The target is a HicA-family addiction module toxin from Nostocales: MPKLPRITAKEAEKLLLDAGFIQIRSKGSHRVYRLAEIRVVIPFHPGKILHPKIIRQVIAAIQPAENDIINDDISSDDSDELTNE

The starting binder is a nanobody (VHH) of 121 residues: QVQLVESGGALVQPGGSLRLSCAASGFAVRIAAMRWYRQAPGKEREWVAGILPKGGYTSYEDSVEGRFTISRDDARNTVYLQMNSLKPEDTAVYYCAALYISSGGRIENYWGQGTQVTVSS

In silico complex, binder last:
Amino acid sequence: MPKLPRITAKEAEKLLLDAGFIQIRSKGSHRVYRLAEIRVVIPFHPGKILHPKIIRQVIAAIQPAENDIINDDISSDDSDELTNE
Amino acid sequence: QVQLVESGGALVQPGGSLRLSCAASGFAVRIAAMRWYRQAPGKEREWVAGILPKGGYTSYEDSVEGRFTISRDDARNTVYLQMNSLKPEDTAVYYCAALYISSGGRIENYWGQGTQVTVSS
Repeated sequence: MPKLPRITAKEAEKLLLDAGFIQIRSKGSHRVYRLAEIRVVIPFHPGKILHPKIIRQVIAAIQPAENDIINDDISSDDSDELTNE
Repeated sequence: QVQLVESGGALVQPGGSLRLSCAASGFAVRIAAMRWYRQAPGKEREWVAGILPKGGYTSYEDSVEGRFTISRDDARNTVYLQMNSLKPEDTAVYYCAALYISSGGRIENYWGQGTQVTVSS
């Protein structure tokens, strides 16, 4: 199991912006980033390491699924699954 | 050792075209968010274009969208920036950059040395 980087909101923002996301909204302490259909919401609390669930979302947004080979298989299954199966 | 080597920068006339190349070694470009940045004299470095490993989603800064195209050749381990309809404001040093997360959780962010693009009559 790969380890999660321990990152703050500011570090996560840099990763997302570097990957081509744009900030589309800020509401309270939360900032929303988008690229195509991918959205990531980051709570901005200065100096705090993000919750692991949020870190996983950031990583998933900028890096391929571990299984590029599965992408070929999944795209077949995804089509079937996404049609009310 | 990770290396990114940009090439293809040149002097071109307005309206011209140019293709930049970014040859990578030490990692596979298909696992990284590969990006192009540029820095004009007296300005901050700005993000220009990116291509995500998953899905191959491409994205562009507003002023270049429709004119520039980022692409990736996994077999040659190279990323390209095709620049069409060049304008004087596109004059800058162009940098290739790679971003990926290692299995140990380390954020890897590497940059090339840059290649100069000059758009002038």

The site spans the target's N-terminal loop, helical residues including Leu15, Asp18, Ala19, Ile59 and Ile62, the stretch from Leu35 to Ile38, and the loop beginning at Gln63. The binder's CDR3 lies against target Lys3, Pro5, Leu15 and Ile59, and its CDR2 reaches from target Leu35 across to Pro64. CDR1 and nearby framework residues gather around target Asp18 and Ala19. Numbering is sequential along each chain and follows no antibody scheme.

Every structure and binding outcome here comes from prediction rather than measurement. Each step modifies the running best, which is initially the starting binder.

## Step 1: Gly104→Glu + Ile107→Tyr

In CDR3, Gly104 grazes target Lys3, and Ile107 rests against target Pro5 and Leu15. The binder bearing Gly104→Glu + Ile107→Tyr is predicted to stick far worse than the running best and is set aside. No reliable pose emerges. Lost glycine flexibility or crowding by the tyrosine could be responsible, but this step cannot separate them.

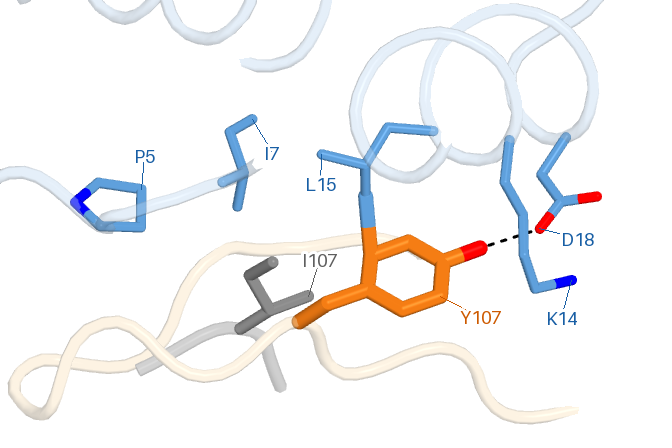
Ile107→Tyr, with the old side chain in gray, the new one in orange, and target Pro5, Ile7, Lys14, Leu15 and Asp18 in blue. The close-ups each come from a single predicted structure, whose polar contacts are dashed; the text goes by what most predictions agree on, which may be fewer bonds.

## Step 2: Lys54→Asn + Asn109→Asp

Lys54 in CDR2 skims target Gln63 to Ala65, while Asn109 in CDR3 lightly meets target Lys14 and Asp18. Together, Lys54→Asn + Asn109→Asp improves predicted affinity, and both substitutions are carried forward.

Asn54 hydrogen-bonds to the backbone of target Pro64 and lies against Glu66. Asp109 forms a salt bridge with target Lys14, although it also sits near the like charge of target Asp18. Either new polar interaction could contribute to the gain.

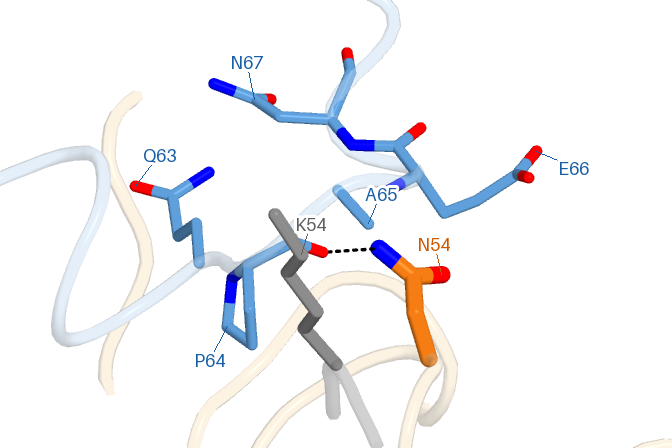
Lys54→Asn beside the target loop from Gln63 to Asn67.

## Step 3: Asp109→Thr

Threonine replaces the CDR3 aspartate that pairs with target Lys14 near Asp18. Within the binder, Asp109→Thr greatly decreases predicted affinity, so aspartate stays. The variant cannot be placed on the target with confidence. Attraction to the lysine may outweigh the nearby repulsion, or the branched threonine may suit the loop poorly.

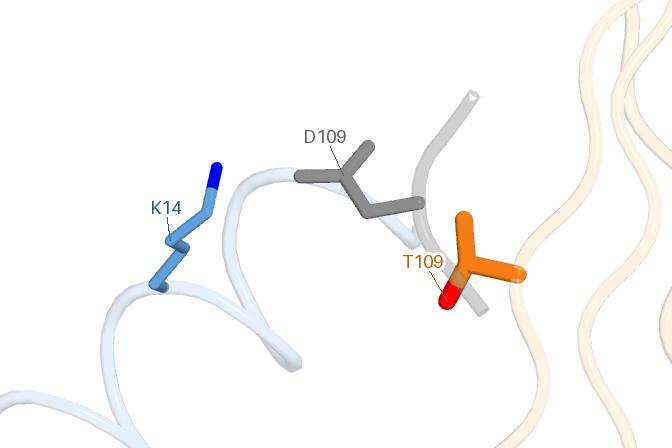
Asp109→Thr beside target Lys14.

## Step 4: Asn54→Gly

Glycine removes the CDR2 side chain at a position that bonds to the backbone of target Pro64 and contacts Glu66. Versus the running best, Asn54→Gly is predicted to bind far worse and is dropped. Gly54 keeps no stable contact, and the pose shifts. The asparagine may help hold this edge of the interface in place, whereas glycine probably loosens the loop.

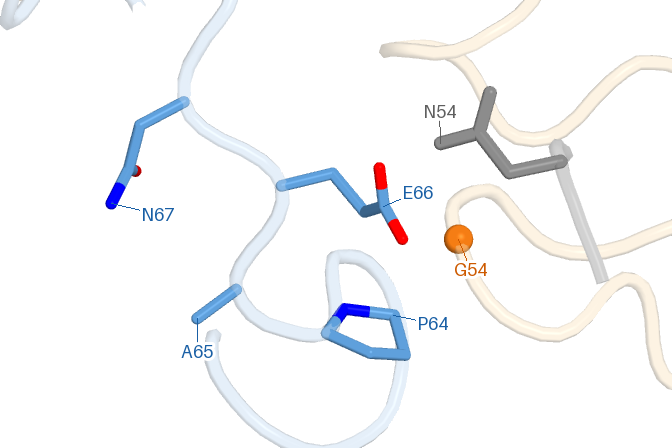
Asn54→Gly with target Pro64, Ala65, Glu66 and Asn67.

## Step 5: Ile107→Tyr

Ile107, seated on target Pro5 and Leu15, now changes alone. The binder bearing Ile107→Tyr is expected to hold the target far more weakly than the running best, and isoleucine is retained. With no dependable pose, the cause is uncertain, but a large ring with a polar tip may fit this hydrophobic patch poorly. The tyrosine could by itself account for step 1, leaving the effect of Gly104→Glu unknown.

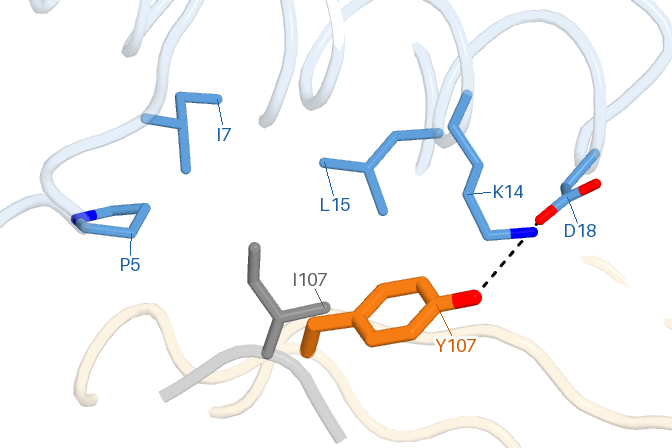
Ile107→Tyr among target Pro5, Ile7, Lys14, Leu15 and Asp18.

## Step 6: Ala33→Val

In the running best, Ala33 of CDR1 only just reaches target Ala19. Ala33→Val improves computed affinity and joins the running best. Valine packs against both Ala19 and Ile62 of the target, so its extra methyl groups probably fill spare room between these nonpolar helical residues.

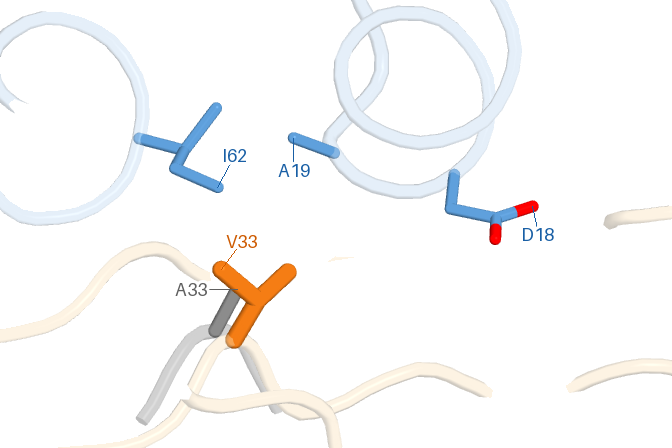
Ala33→Val with target Asp18, Ala19 and Ile62.

## Step 7: Asn54→Lys

This substitution restores the starting lysine in place of Asn54, which in the current model only brushes target Ala65 and Glu66. The Asn54→Lys change decreases the binder's predicted affinity and is not kept.

Lys54 contacts target Pro64 and forms a salt bridge with Asp68, so the contacts alone do not explain the loss. Ordering and desolvating a long, charged side chain may cost more than the bridge returns. The result suggests that asparagine contributes to the gain in step 2.

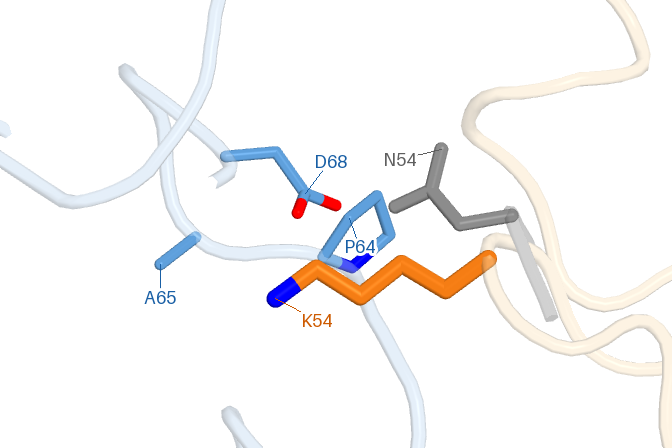
Asn54→Lys near target Pro64, Ala65 and Asp68, with the old binder laid onto the new pose.

## Step 8: Ile101→Leu

Ile101 in CDR3 sits against target Pro5 and Ile59. Versus the running best, Ile101→Leu is modelled to bind worse, so isoleucine remains. Leucine keeps target Pro5 but exchanges Ile59 for Pro2, and binder Tyr57 loses its contact with target Ile38. Since the two isomers are similarly hydrophobic, the position of the branch probably governs the fit against the helix.

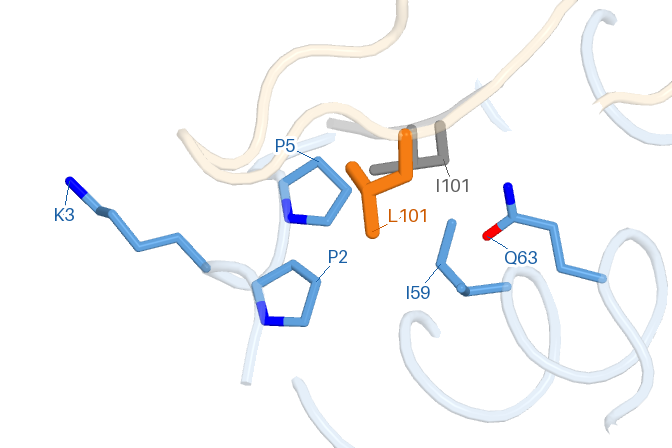
Ile101→Leu with target Pro2, Lys3, Pro5, Ile59 and Gln63.

## Step 9: Glu108→Leu

Glu108 in CDR3 has no persistent contact with the target. The binder bearing Glu108→Leu is predicted to stick better than the running best and takes its place.

Leu108 has no stable target partner either, but elsewhere binder Leu52 gains contact with target Ile62, and binder Tyr100 with target Gln63. The benefit therefore seems indirect, perhaps arising from the conformation of CDR3 or from less negative charge near an acidic target.

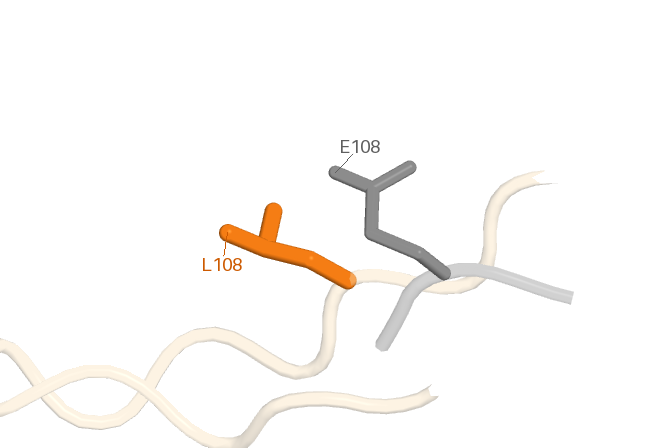
Glu108→Leu, with no target residue close enough to be drawn.

## Step 10: Tyr57→Asp + Tyr100→Arg

Tyr57 in CDR2 covers target Ala36 to Ile38 and hydrogen-bonds to Glu37, while Tyr100 in CDR3 leans on target Gln63. Tyr57→Asp + Tyr100→Arg weakens predicted affinity, and both tyrosines stay.

Asp57 makes no lasting contact, as might be expected of a short acid near target Glu37. Arg100 forms a salt bridge with target Asp72, but the backbone hydrogen bond from binder Ile101 to target Gln63 disappears. The bridge apparently fails to offset the losses, though neither substitution can be blamed alone.

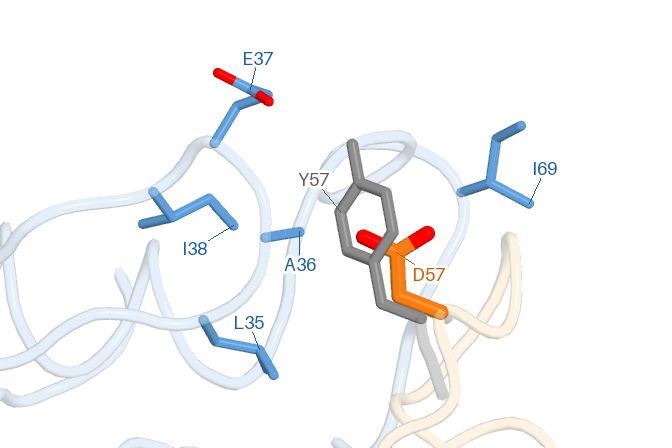
Tyr57→Asp with target Leu35 to Ile38 and Ile69.

## Step 11: Pro53→Lys + Tyr100→Glu

Pro53 in CDR2 lies against target Gln63 and Pro64, sharing the glutamine with binder Tyr100. The Pro53→Lys + Tyr100→Glu change sharply decreases computed affinity and is discarded.

Lys53 retains only target Gln63, and Glu100 has no steady partner. Binder Tyr57 gains target Pro64, but binder Asn54 loses its hold on Pro64 and Glu66, and binder Arg30 loses a salt bridge to that glutamate. Proline may normally brace CDR2, although its role cannot be separated here from the tyrosine's.

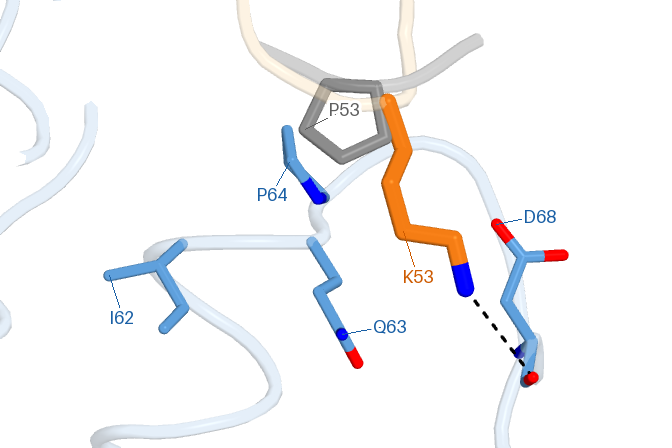
Pro53→Lys with target Ile62, Gln63, Pro64 and Asp68.

## Step 12: Leu99→Arg

Leu99 in CDR3 presses against target Leu15. Versus the running best, Leu99→Arg is predicted to bind far worse and is rejected. The variant finds no convincing pose, plausibly because it would have to bury a long, charged side chain against a hydrophobic part of the helix.

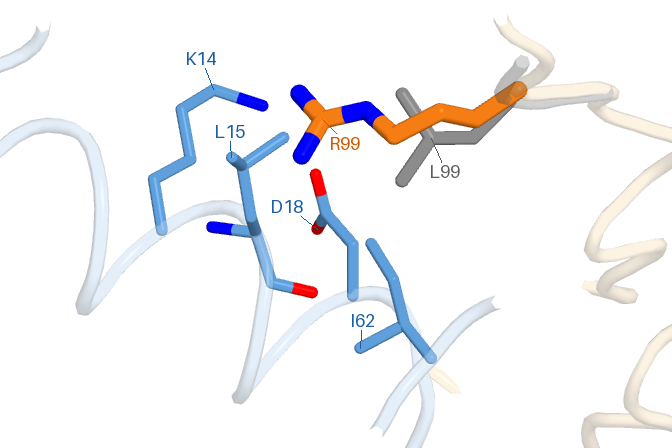
Leu99→Arg near target Lys14, Leu15, Asp18 and Ile62, with the variant laid onto the earlier design's pose.

## Step 13: Ser102→Arg + Ile107→Val

Within CDR3, Ser102 makes glancing contact with target Lys3, and Ile107 covers target Pro5 and Leu15. The binder bearing Ser102→Arg + Ile107→Val is expected to stick far less well than the running best, which stands.

The binder adopts a different pose, with Arg102 brushing target Glu66 and Asp68, and Val107 meeting target Pro2. Arginine may draw the loop toward the acidic tail, or valine may be too short for the original patch.

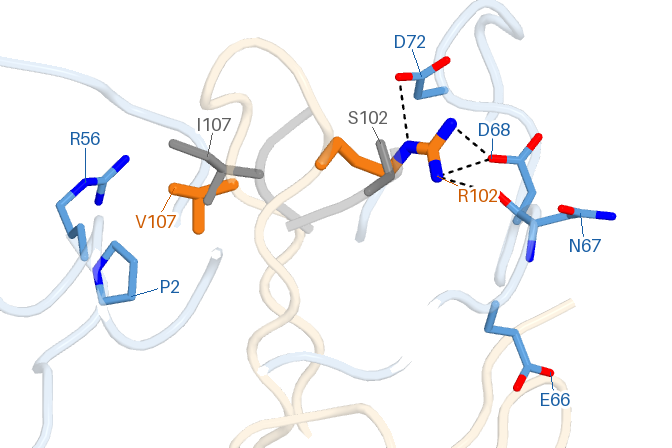
Ser102→Arg + Ile107→Val near target Pro2, Arg56, Glu66, Asp68 and Asp72, with the old binder laid onto the new pose.

## Step 14: Asn54→Ser + Gly105→Leu

Asn54 bonds to the backbone of target Pro64 and contacts Glu66, while Gly105 in CDR3 skirts target Lys3 to Pro5. Asn54→Ser + Gly105→Leu greatly weakens modelled affinity and is not carried forward.

Ser54 touches target Pro64 without the hydrogen bond, and Leu105 lies on target Lys3 and Leu4. The pose shifts, costing the binder its Arg30 salt bridge, Tyr57 hydrogen bond and Tyr100 packing. Serine's shorter reach or leucine's added bulk could each cause this displacement.

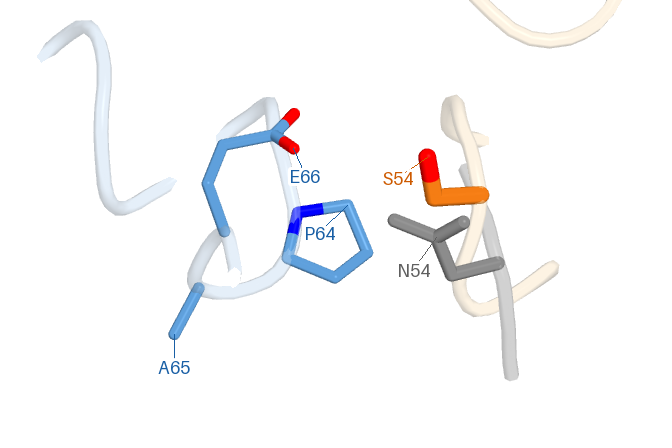
Asn54→Ser with target Pro64, Ala65 and Glu66.

## Step 15: Asn54→Tyr + Ser59→Ile

In CDR2, Asn54 engages target Pro64 and Glu66, and Ser59 lies at the fringe of target Ala19, Gly20 and Leu35. The Asn54→Tyr + Ser59→Ile change greatly decreases predicted affinity, so neither substitution is kept.

Tyr54 only grazes target Pro64. Binder Ile59 and Tyr57 now contact target Leu35, while binder Leu52 loses Leu35 and Ile62, and Tyr57 loses target Ala36. Binder Arg35 also approaches the like charge of target Lys14. Both the missing backbone bond and the rearranged packing may contribute.

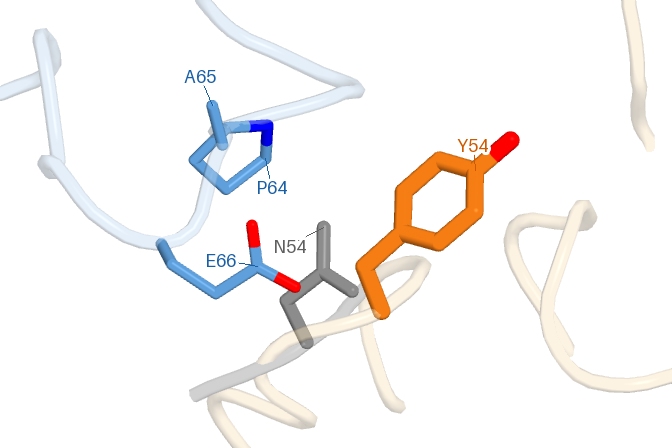
Asn54→Tyr with target Pro64, Ala65 and Glu66.

## Step 16: Tyr100→Phe

Phenylalanine removes only the hydroxyl of Tyr100, which rests on target Gln63. Versus the running best, Tyr100→Phe is predicted to bind far worse, and tyrosine is retained. No reliable pose results, and the earlier packing contact does not explain so large a loss. The hydroxyl may help support the shape of CDR3.

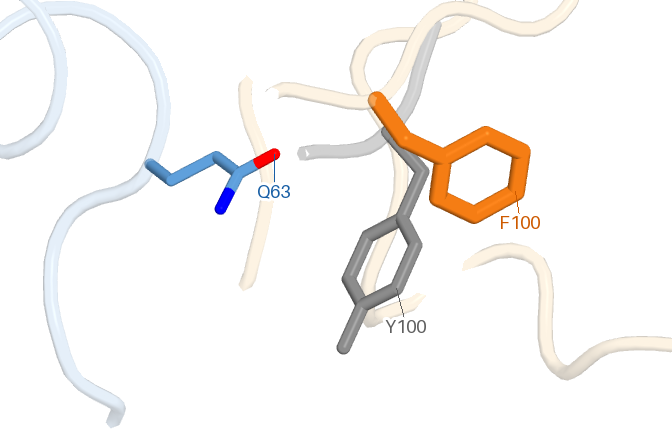
Tyr100→Phe beside target Gln63, with the variant laid onto the earlier design's pose.

## The resulting design

The best design overall carries Ala33→Val + Lys54→Asn + Glu108→Leu + Asn109→Asp. It has a confidently modelled interface and is predicted to bind far better than the starting binder.

Its sequence is: QVQLVESGGALVQPGGSLRLSCAASGFAVRIAVMRWYRQAPGKEREWVAGILPNGGYTSYEDSVEGRFTISRDDARNTVYLQMNSLKPEDTAVYYCAALYISSGGRILDYWGQGTQVTVSS

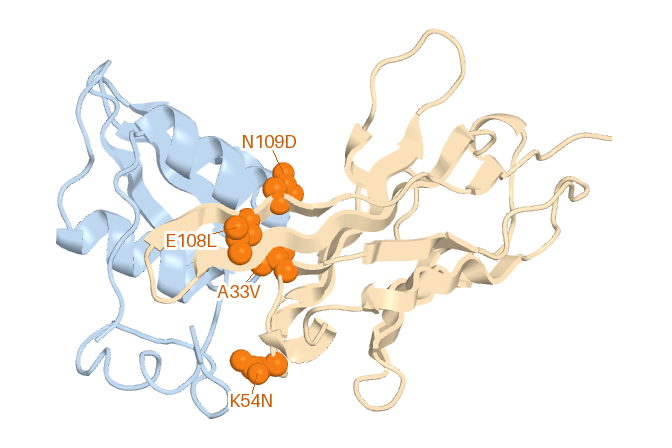
The whole final complex, with the target in pale blue, the binder in pale orange, and side chains that differ from the start as orange spheres.

The predictions favor closely fitted aliphatic side chains across the target's hydrophobic surface. Binder Val33 meets target Ala19 and Ile62, Leu99 meets Leu15, Ile101 meets Pro5 and Ile59, and Ile107 meets Pro5 and Leu15. Binder Arg35, Tyr37 and Trp47 surround target Asp18, and binder Arg30, Leu52 and Ser103 add further contacts, although none of these positions is varied.

Around this core, the predictions favor asparagine at binder position 54, where it can bond to the backbone of target Pro64, and tyrosine at 100. Aspartate is preferred to threonine at 109, though its salt bridge is absent from the final model, and leucine to glutamate at 108, outside the contact surface. Binder Pro53 and Tyr57 appear worth keeping, on the evidence of paired substitutions only.

The predictions argue against arginine at 99, altered branching at 101, a bulky tyrosine at 107, removal of the hydroxyl at 100, and glycine or lysine at 54. They also discourage trading existing contacts for salt bridges to the target's acidic tail, since the variants that gain one with Asp68 or Asp72 are still predicted to bind more weakly.